Substitutions in a minibinder against a DUF1801 domain-containing protein

The target is a DUF1801 domain-containing protein from Bacteroidota.

Target sequence: MKTTLEAYYTKQPEAIRECLLALKAIVLRLDARITHVRKFQIPFFYLGNRKLAFLWVNRKKLLFGFVTDKSVLPQQEGTRKRNHFETIEINPDEDIPQEYIVARLQALITLYDECDGGMCQTAYPL

Starting binder sequence: GILRLIRRLLRLARILRWIFRLILNNRRNRRRRFRRFKRLMEEIQRSFQRLLRFAGRGGVDEEALDEVDEMAMEFMMDMMDMDDEAEKALQ

Structure prediction before any mutation:
Amino acid sequence: MKTTLEAYYTKQPEAIRECLLALKAIVLRLDARITHVRKFQIPFFYLGNRKLAFLWVNRKKLLFGFVTDKSVLPQQEGTRKRNHFETIEINPDEDIPQEYIVARLQALITLYDECDGGMCQTAYPL
Amino acid sequence: GILRLIRRLLRLARILRWIFRLILNNRRNRRRRFRRFKRLMEEIQRSFQRLLRFAGRGGVDEEALDEVDEMAMEFMMDMMDMDDEAEKALQ
């Protein structure tokens, strides 16, 4: 019996499925602590308790999401912290922008590790 | 049409998030209430994803597709926040 996470990948057309699996491998290779689950009905990646990334086939578009977990954001008076994310569109017929994806995810991982060391500050990726 | 339904689901999700915060302030039967609430949010998320898929198959014109994308991103952010609050409350 396949998990709901495995089912997400196997239900996709072959070109999209192959691209998604390549992206999954890129993410999981970055850090042994990264876990992979189906959340919000889509493939999602965590570093410990913090949201890291997701894959989302939306309206035939393949989106790769970079998540900044709200736990690393400063609490400001009068406002509520919110998770942030940015997406890029991945064309399954073109080369995956692996260097860009790795650089963005490494920056997030570094940010999360610095927060655990007691150095939480406003650090939005540019 | 379908765009109106997507907007209504987004508004409903935001109303339920507000109700969810009221549940956080009430300690009685908190765990049972959150389980029921979490199931409801999962059903709404599934309905929203179906409508997004339908819109992507030509259910809306191309000018409206940008608005659909914005609403989809808003919905995803709301769901992440709701999940955080639900996980904290169930610990």

All structures are computed models, and every binding outcome is predicted from them rather than measured.

1. Binder substitutions Gln45 to Arg and Gln49 to Glu (helix 2), with Leu65 to Ile (helix 3), reduce predicted binding. Arg45 retains the hydrogen bond to the backbone of target Phe40 but leaves target Gln41. Glu49 loses a faint contact, while Ile65 still rests against target Arg59. Binder Asp69 also loses its salt bridge to that arginine. These losses may add up, and the starting design remains the template.

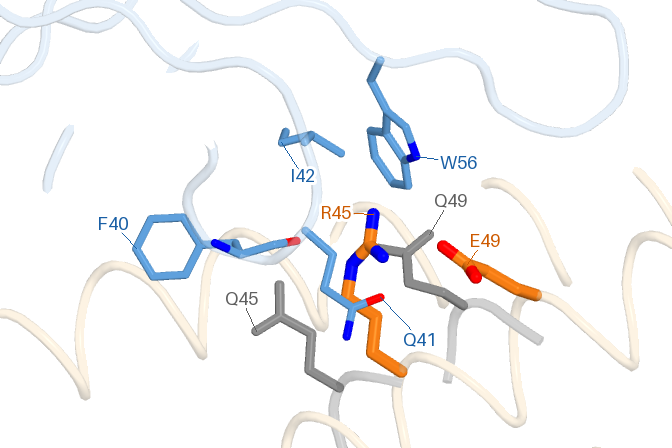
Gln45 to Arg and Gln49 to Glu near target Phe40, Gln41 and Trp56, with old side chains gray, new ones orange and target residues blue. These views use one predicted model apiece and draw its polar contacts as dashes; a bond that most other predictions lack is treated as absent in the text.

2. With Arg17 to Met, Gln45 to Leu and Asp81 to Leu, predicted binding is reduced. No reliable bound arrangement emerges. Leucine can reproduce neither the hydrogen bond from Gln45 to target Phe40 nor the polar bonds from Asp81 to target Arg82 and Asn83, which may explain the decline.

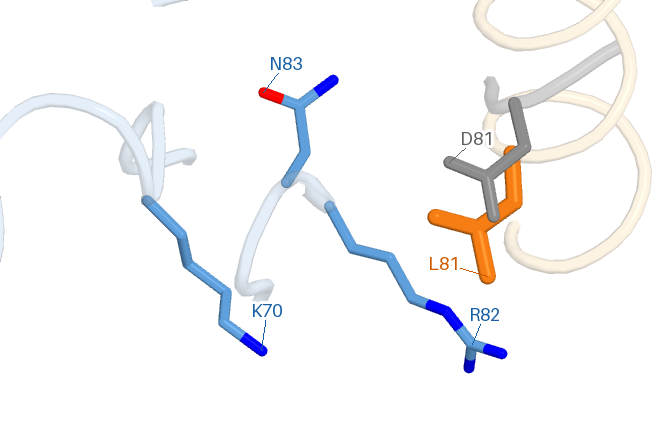
Asp81 to Leu beside target Lys70, Arg82 and Asn83.

3. Glu70 to Gln, in helix 3, leaves predicted binding essentially unchanged. Neither side chain holds a lasting contact with the target, so the charge appears dispensable. The template is retained.

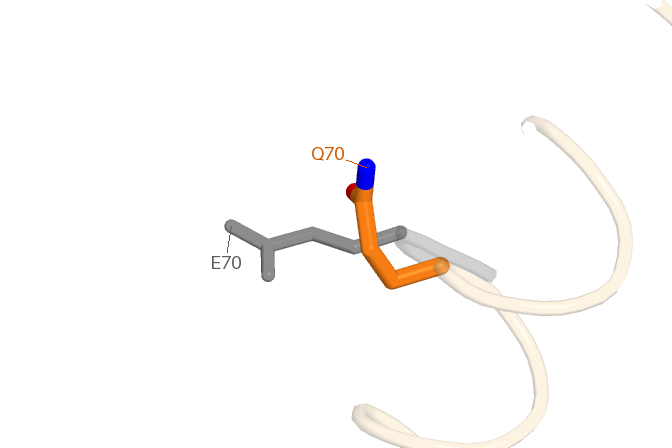
Glu70 to Gln, with no target residue close enough to show.

4. Val60 to Leu, in the loop before helix 3, improves predicted binding. Neither residue engages the target, and binder Gln45 and Glu87 lose interactions, so the contacts do not explain the gain. This candidate becomes the template.

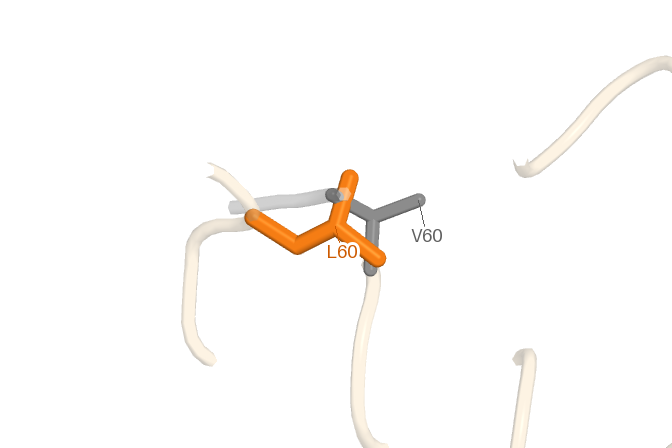
Val60 to Leu, with no target residue nearby.

5. Replacing Asp69 with Asn in helix 3 improves predicted binding. Salt bridges to target Arg59 and Lys61 give way to hydrogen bonds with target Trp56 and Asn58. The binder repositions, bringing its Met41 and Glu42 against target Phe40. An amide, able to both donate and accept hydrogen bonds, may suit this site better than a carboxylate. Asn69 is carried forward.

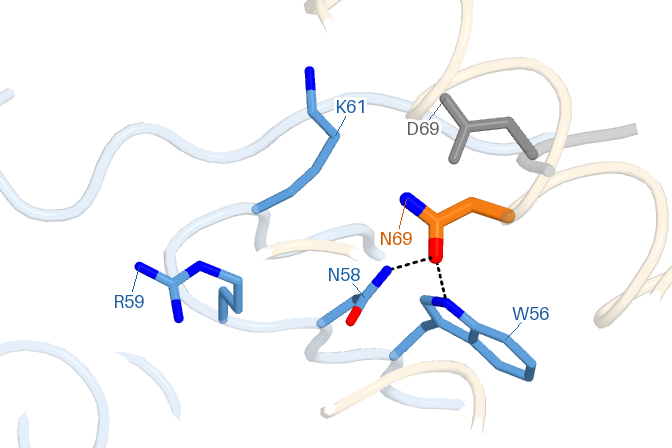
Asp69 to Asn among target Trp56, Asn58, Arg59 and Lys61.

6. For Glu74 to Gly, in helix 3, predicted binding is about the same. Removing the side chain ends its packing against target Phe85, a contact that seems to contribute little. The template keeps Glu74.

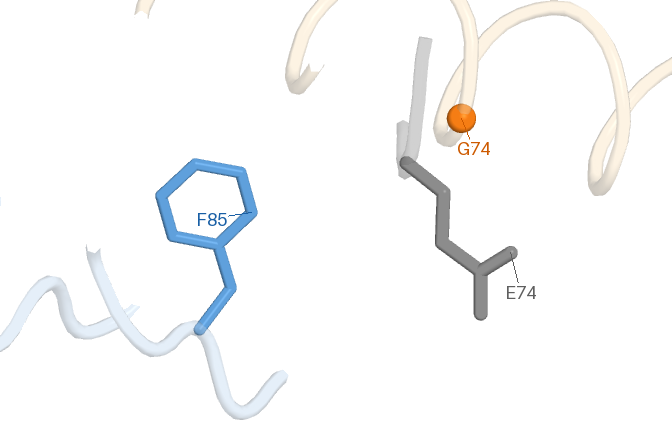
Glu74 to Gly beside target Phe85.

7. Together, Glu70 to Gln, Met77 to Leu and Asp84 to Glu, all in helix 3, improve predicted binding. Gln70 now reaches target Phe85. Leu77 preserves methionine's contacts with target Phe44, Val67 and Phe85, exchanging Phe54 for Lys51, and Glu84 maintains the salt bridge to Lys51. The less flexible leucine may fit this hydrophobic strand surface well, although its contribution is not isolated. All three enter the template.

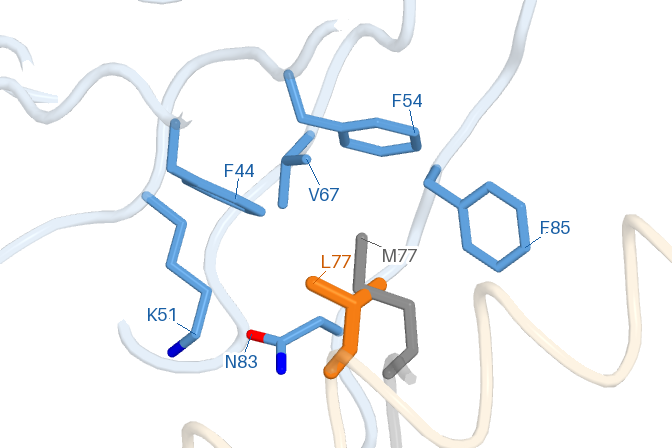
Met77 to Leu near target Phe44, Lys51, Phe54, Val67 and Phe85.

8. The candidate carrying Met80 to Tyr, Asp81 to Trp and Glu84 to Leu shows sharply reduced predicted binding. Tyr80 loses methionine's contacts with target Phe44 and Lys51. Trp81 still lies against target Lys70, but gone are the salt bridges from position 81 to target Lys51 and Lys70, and from position 84 to Lys51. Leaving these lysines without acidic partners is a likely cause.

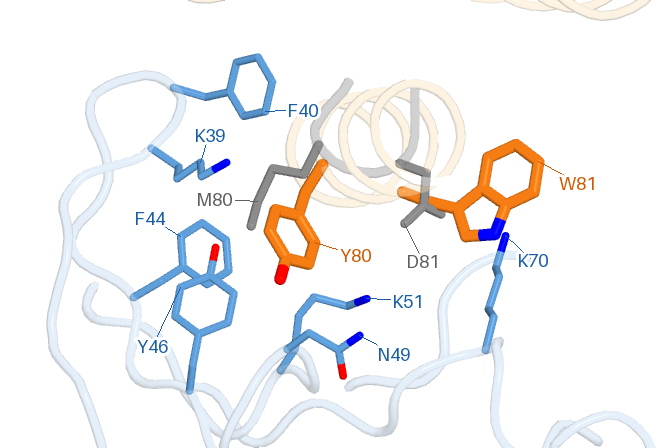
Met80 to Tyr and Asp81 to Trp near target Phe40, Tyr46, Lys51 and Lys70.

9. Gly56 to Glu, late in helix 2, produces no appreciable change in predicted binding. Glutamate lies against target Asn58 and Arg59, which glycine hardly reached, but binder Arg53 loses a backbone hydrogen bond with Arg59. The effects may cancel, and the template stands.

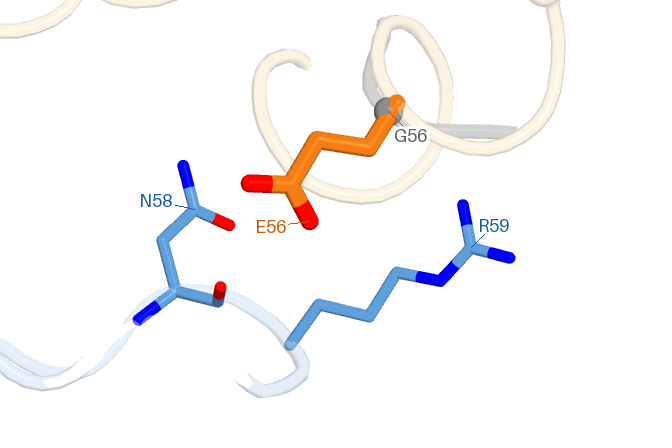
Gly56 to Glu beside target Asn58 and Arg59.

10. Combining Arg21 to Ile, Arg53 to Met and Met79 to Glu greatly reduces predicted binding. Ile21 merely grazes target Arg80, and Met53 lacks the hydrogen bond to target Arg59. Glu79 still meets target Phe40, but binder Met41 and Glu42 come away from that ring. A carboxylate may be a poor replacement for methionine against this aromatic face, though the other substitutions could contribute.

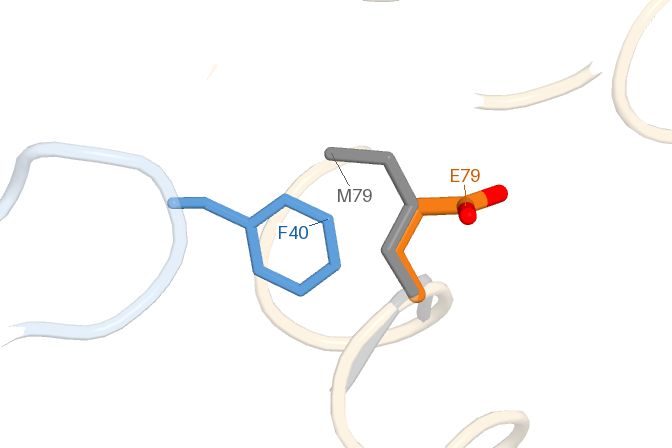
Met79 to Glu beside target Phe40.

11. When Arg17 to Met, Arg57 to Phe and Met80 to Phe are combined, predicted binding is reduced. The first two remove positive charges near target Arg80 and Arg59, but Met17 loses contact altogether, whereas Phe57 lies against Arg59. Phe80 gains target Ile42 and loses Lys51, and the salt bridge from binder Asp78 to target Arg80 disappears. As with tyrosine, a ring at binder position 80 may be too bulky.

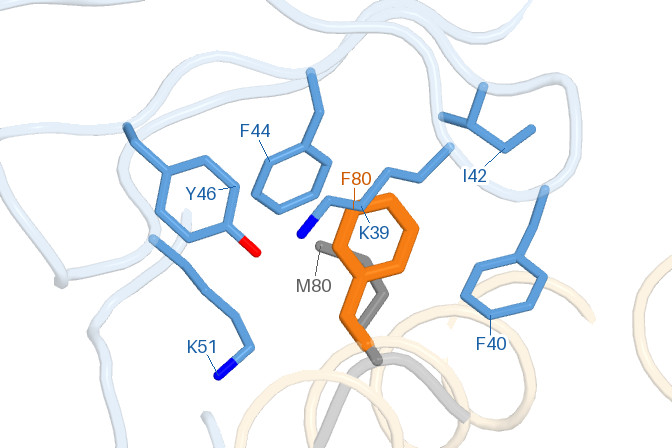
Met80 to Phe among target Lys39, Phe40, Ile42, Phe44, Tyr46 and Lys51.

12. Gly56 to Glu, Met73 to Ile and Met80 to Val jointly improve predicted binding. Glu56 now hydrogen-bonds to the backbone of target Arg59 and Lys60. Ile73 retains target Phe54, Trp56 and Phe85 while releasing Leu63 and Thr87; Val80 retains target Lys39, Phe40 and Phe44 while releasing Tyr46 and Lys51. Binder Asp83 gains a salt bridge to Lys39. Since Glu56 alone made no difference, the compact branched residues probably contribute, perhaps by letting helix 3 seat better. This candidate is the new template.

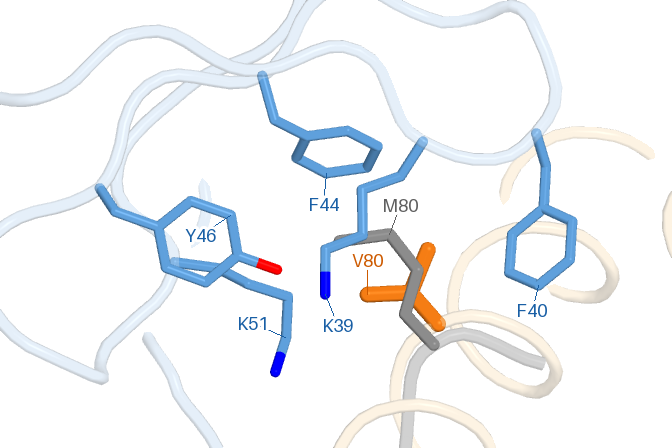
Met80 to Val among target Lys39, Phe40, Phe44, Tyr46 and Lys51.

13. With Gly59 to Asp, in the loop before helix 3, predicted binding holds steady. Neither residue has a stable target partner, consistent with a tolerant position. The substitution is not kept.

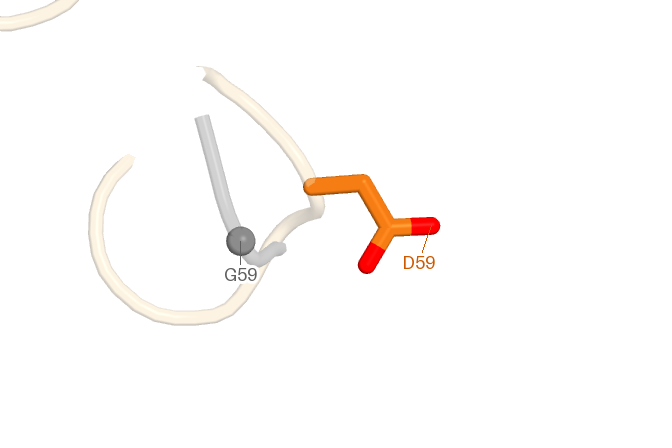
Gly59 to Asp, with no target residue within view.

14. Shortening Glu62 to Asp, at the start of helix 3, leaves predicted binding comparable to the template's. The salt bridge to target Lys61 is lost, suggesting that this pair matters little. Glu62 stays.

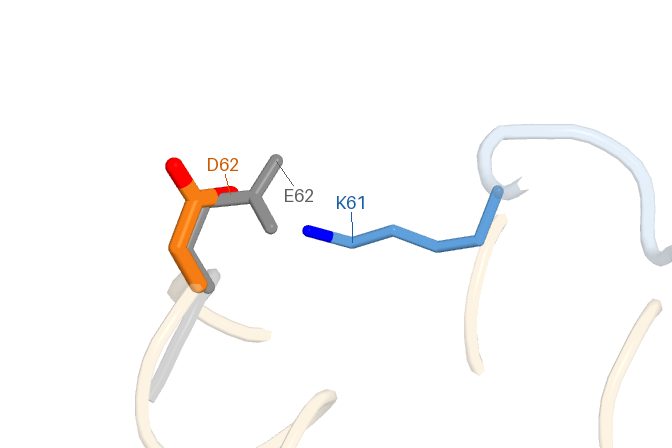
Glu62 to Asp near target Lys61.

15. Phe20 to Tyr, Met41 to Leu and Gly58 to Ser yield reduced predicted binding. Positions 20 and 58 remain clear of the target, and Leu41 meets target Phe40 as methionine did. Binder Glu42 loses a hydrogen bond to target Gln41, but the contacts offer no clear explanation.

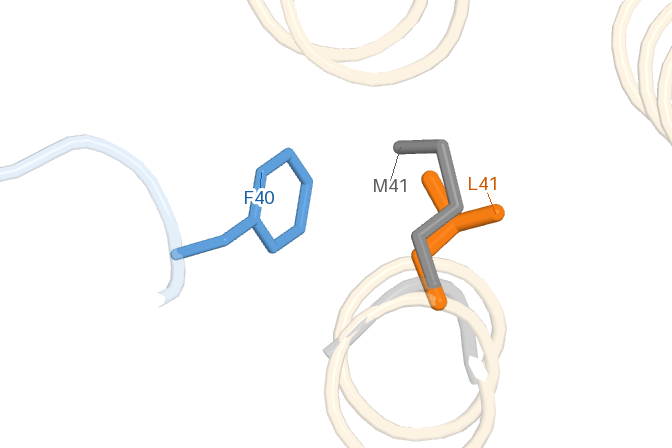
Met41 to Leu beside target Phe40.

16. Upon substituting Leu52 to Lys, Ala55 to Val and Met79 to Leu, predicted binding is strongly reduced. Leu52 in helix 2 lay against target Trp56, whereas Lys52 only brushes target Val57 and Asn58. Val55 makes no stable contact, and Leu79 stays on target Phe40. Helix 2 also loses interactions with target Gln41 and the Arg59 backbone. Replacing the hydrophobic cover of Trp56 with a charge is a plausible cause.

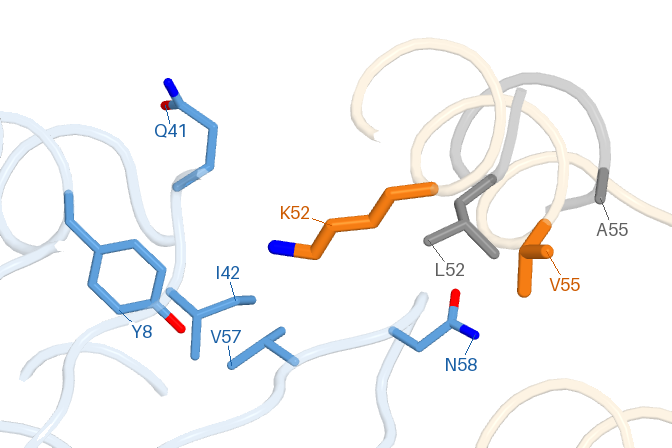
Leu52 to Lys and Ala55 to Val near target Gln41, Ile42, Val57 and Asn58, with the old binder superposed on the new pose.

17. Arg57 to Ala, Gln70 to Arg and Met79 to Leu leave predicted binding effectively unchanged. Ala57 gives up both packing and potential repulsion with target Arg59. Arg70 loses the hydrogen bond to target Thr87 and most contact with Phe85, while Leu79 keeps target Phe40. This tolerance of Leu79 points to positions 52 and 55 as the likelier source of the preceding decline. The template is retained.

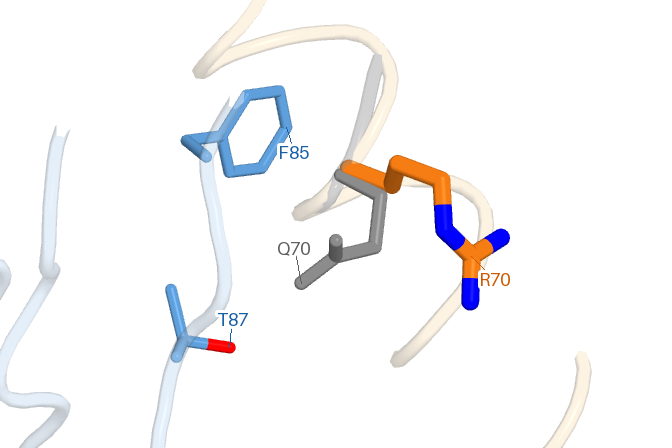
Gln70 to Arg near target Phe85 and Thr87.

Candidate 12 is the best overall, with predicted binding greatly improved over the start and a confidently modeled interface. It carries Glu56, Leu60, Asn69, Gln70, Ile73, Leu77, Val80 and Glu84.

Final binder sequence: GILRLIRRLLRLARILRWIFRLILNNRRNRRRRFRRFKRLMEEIQRSFQRLLRFAERGGLDEEALDEVNQMAIEFMLDMVDMDEEAEKALQ

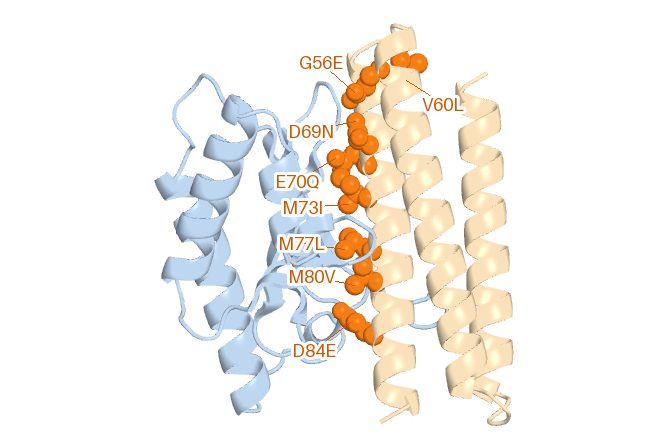
The final complex, with the target pale blue, the binder pale orange and side chains differing from the start as orange spheres.

The predictions favor a helix that covers target Phe40, Phe44, Phe54, Trp56 and Phe85 with nonaromatic hydrophobic side chains: binder Ile73, Met76, Leu77, Val80 and Met or Leu at 79, supported by Leu52 from helix 2. They also favor an amide at binder position 69 for target Trp56 and Asn58, and acids at binder positions 78, 81, 83 and 84 facing target Arg80, Arg82, Lys70, Lys51 and Lys39. Leu60 helps without touching the target, while binder positions 59, 62, 70 and 74 appear tolerant.

Substitutions to avoid, though each was tested only in combination, are aromatic residues at binder position 80, hydrophobic replacements for the acids at 81 and 84, charges at 52 or 79, and replacement of Gln45 with Arg or Leu.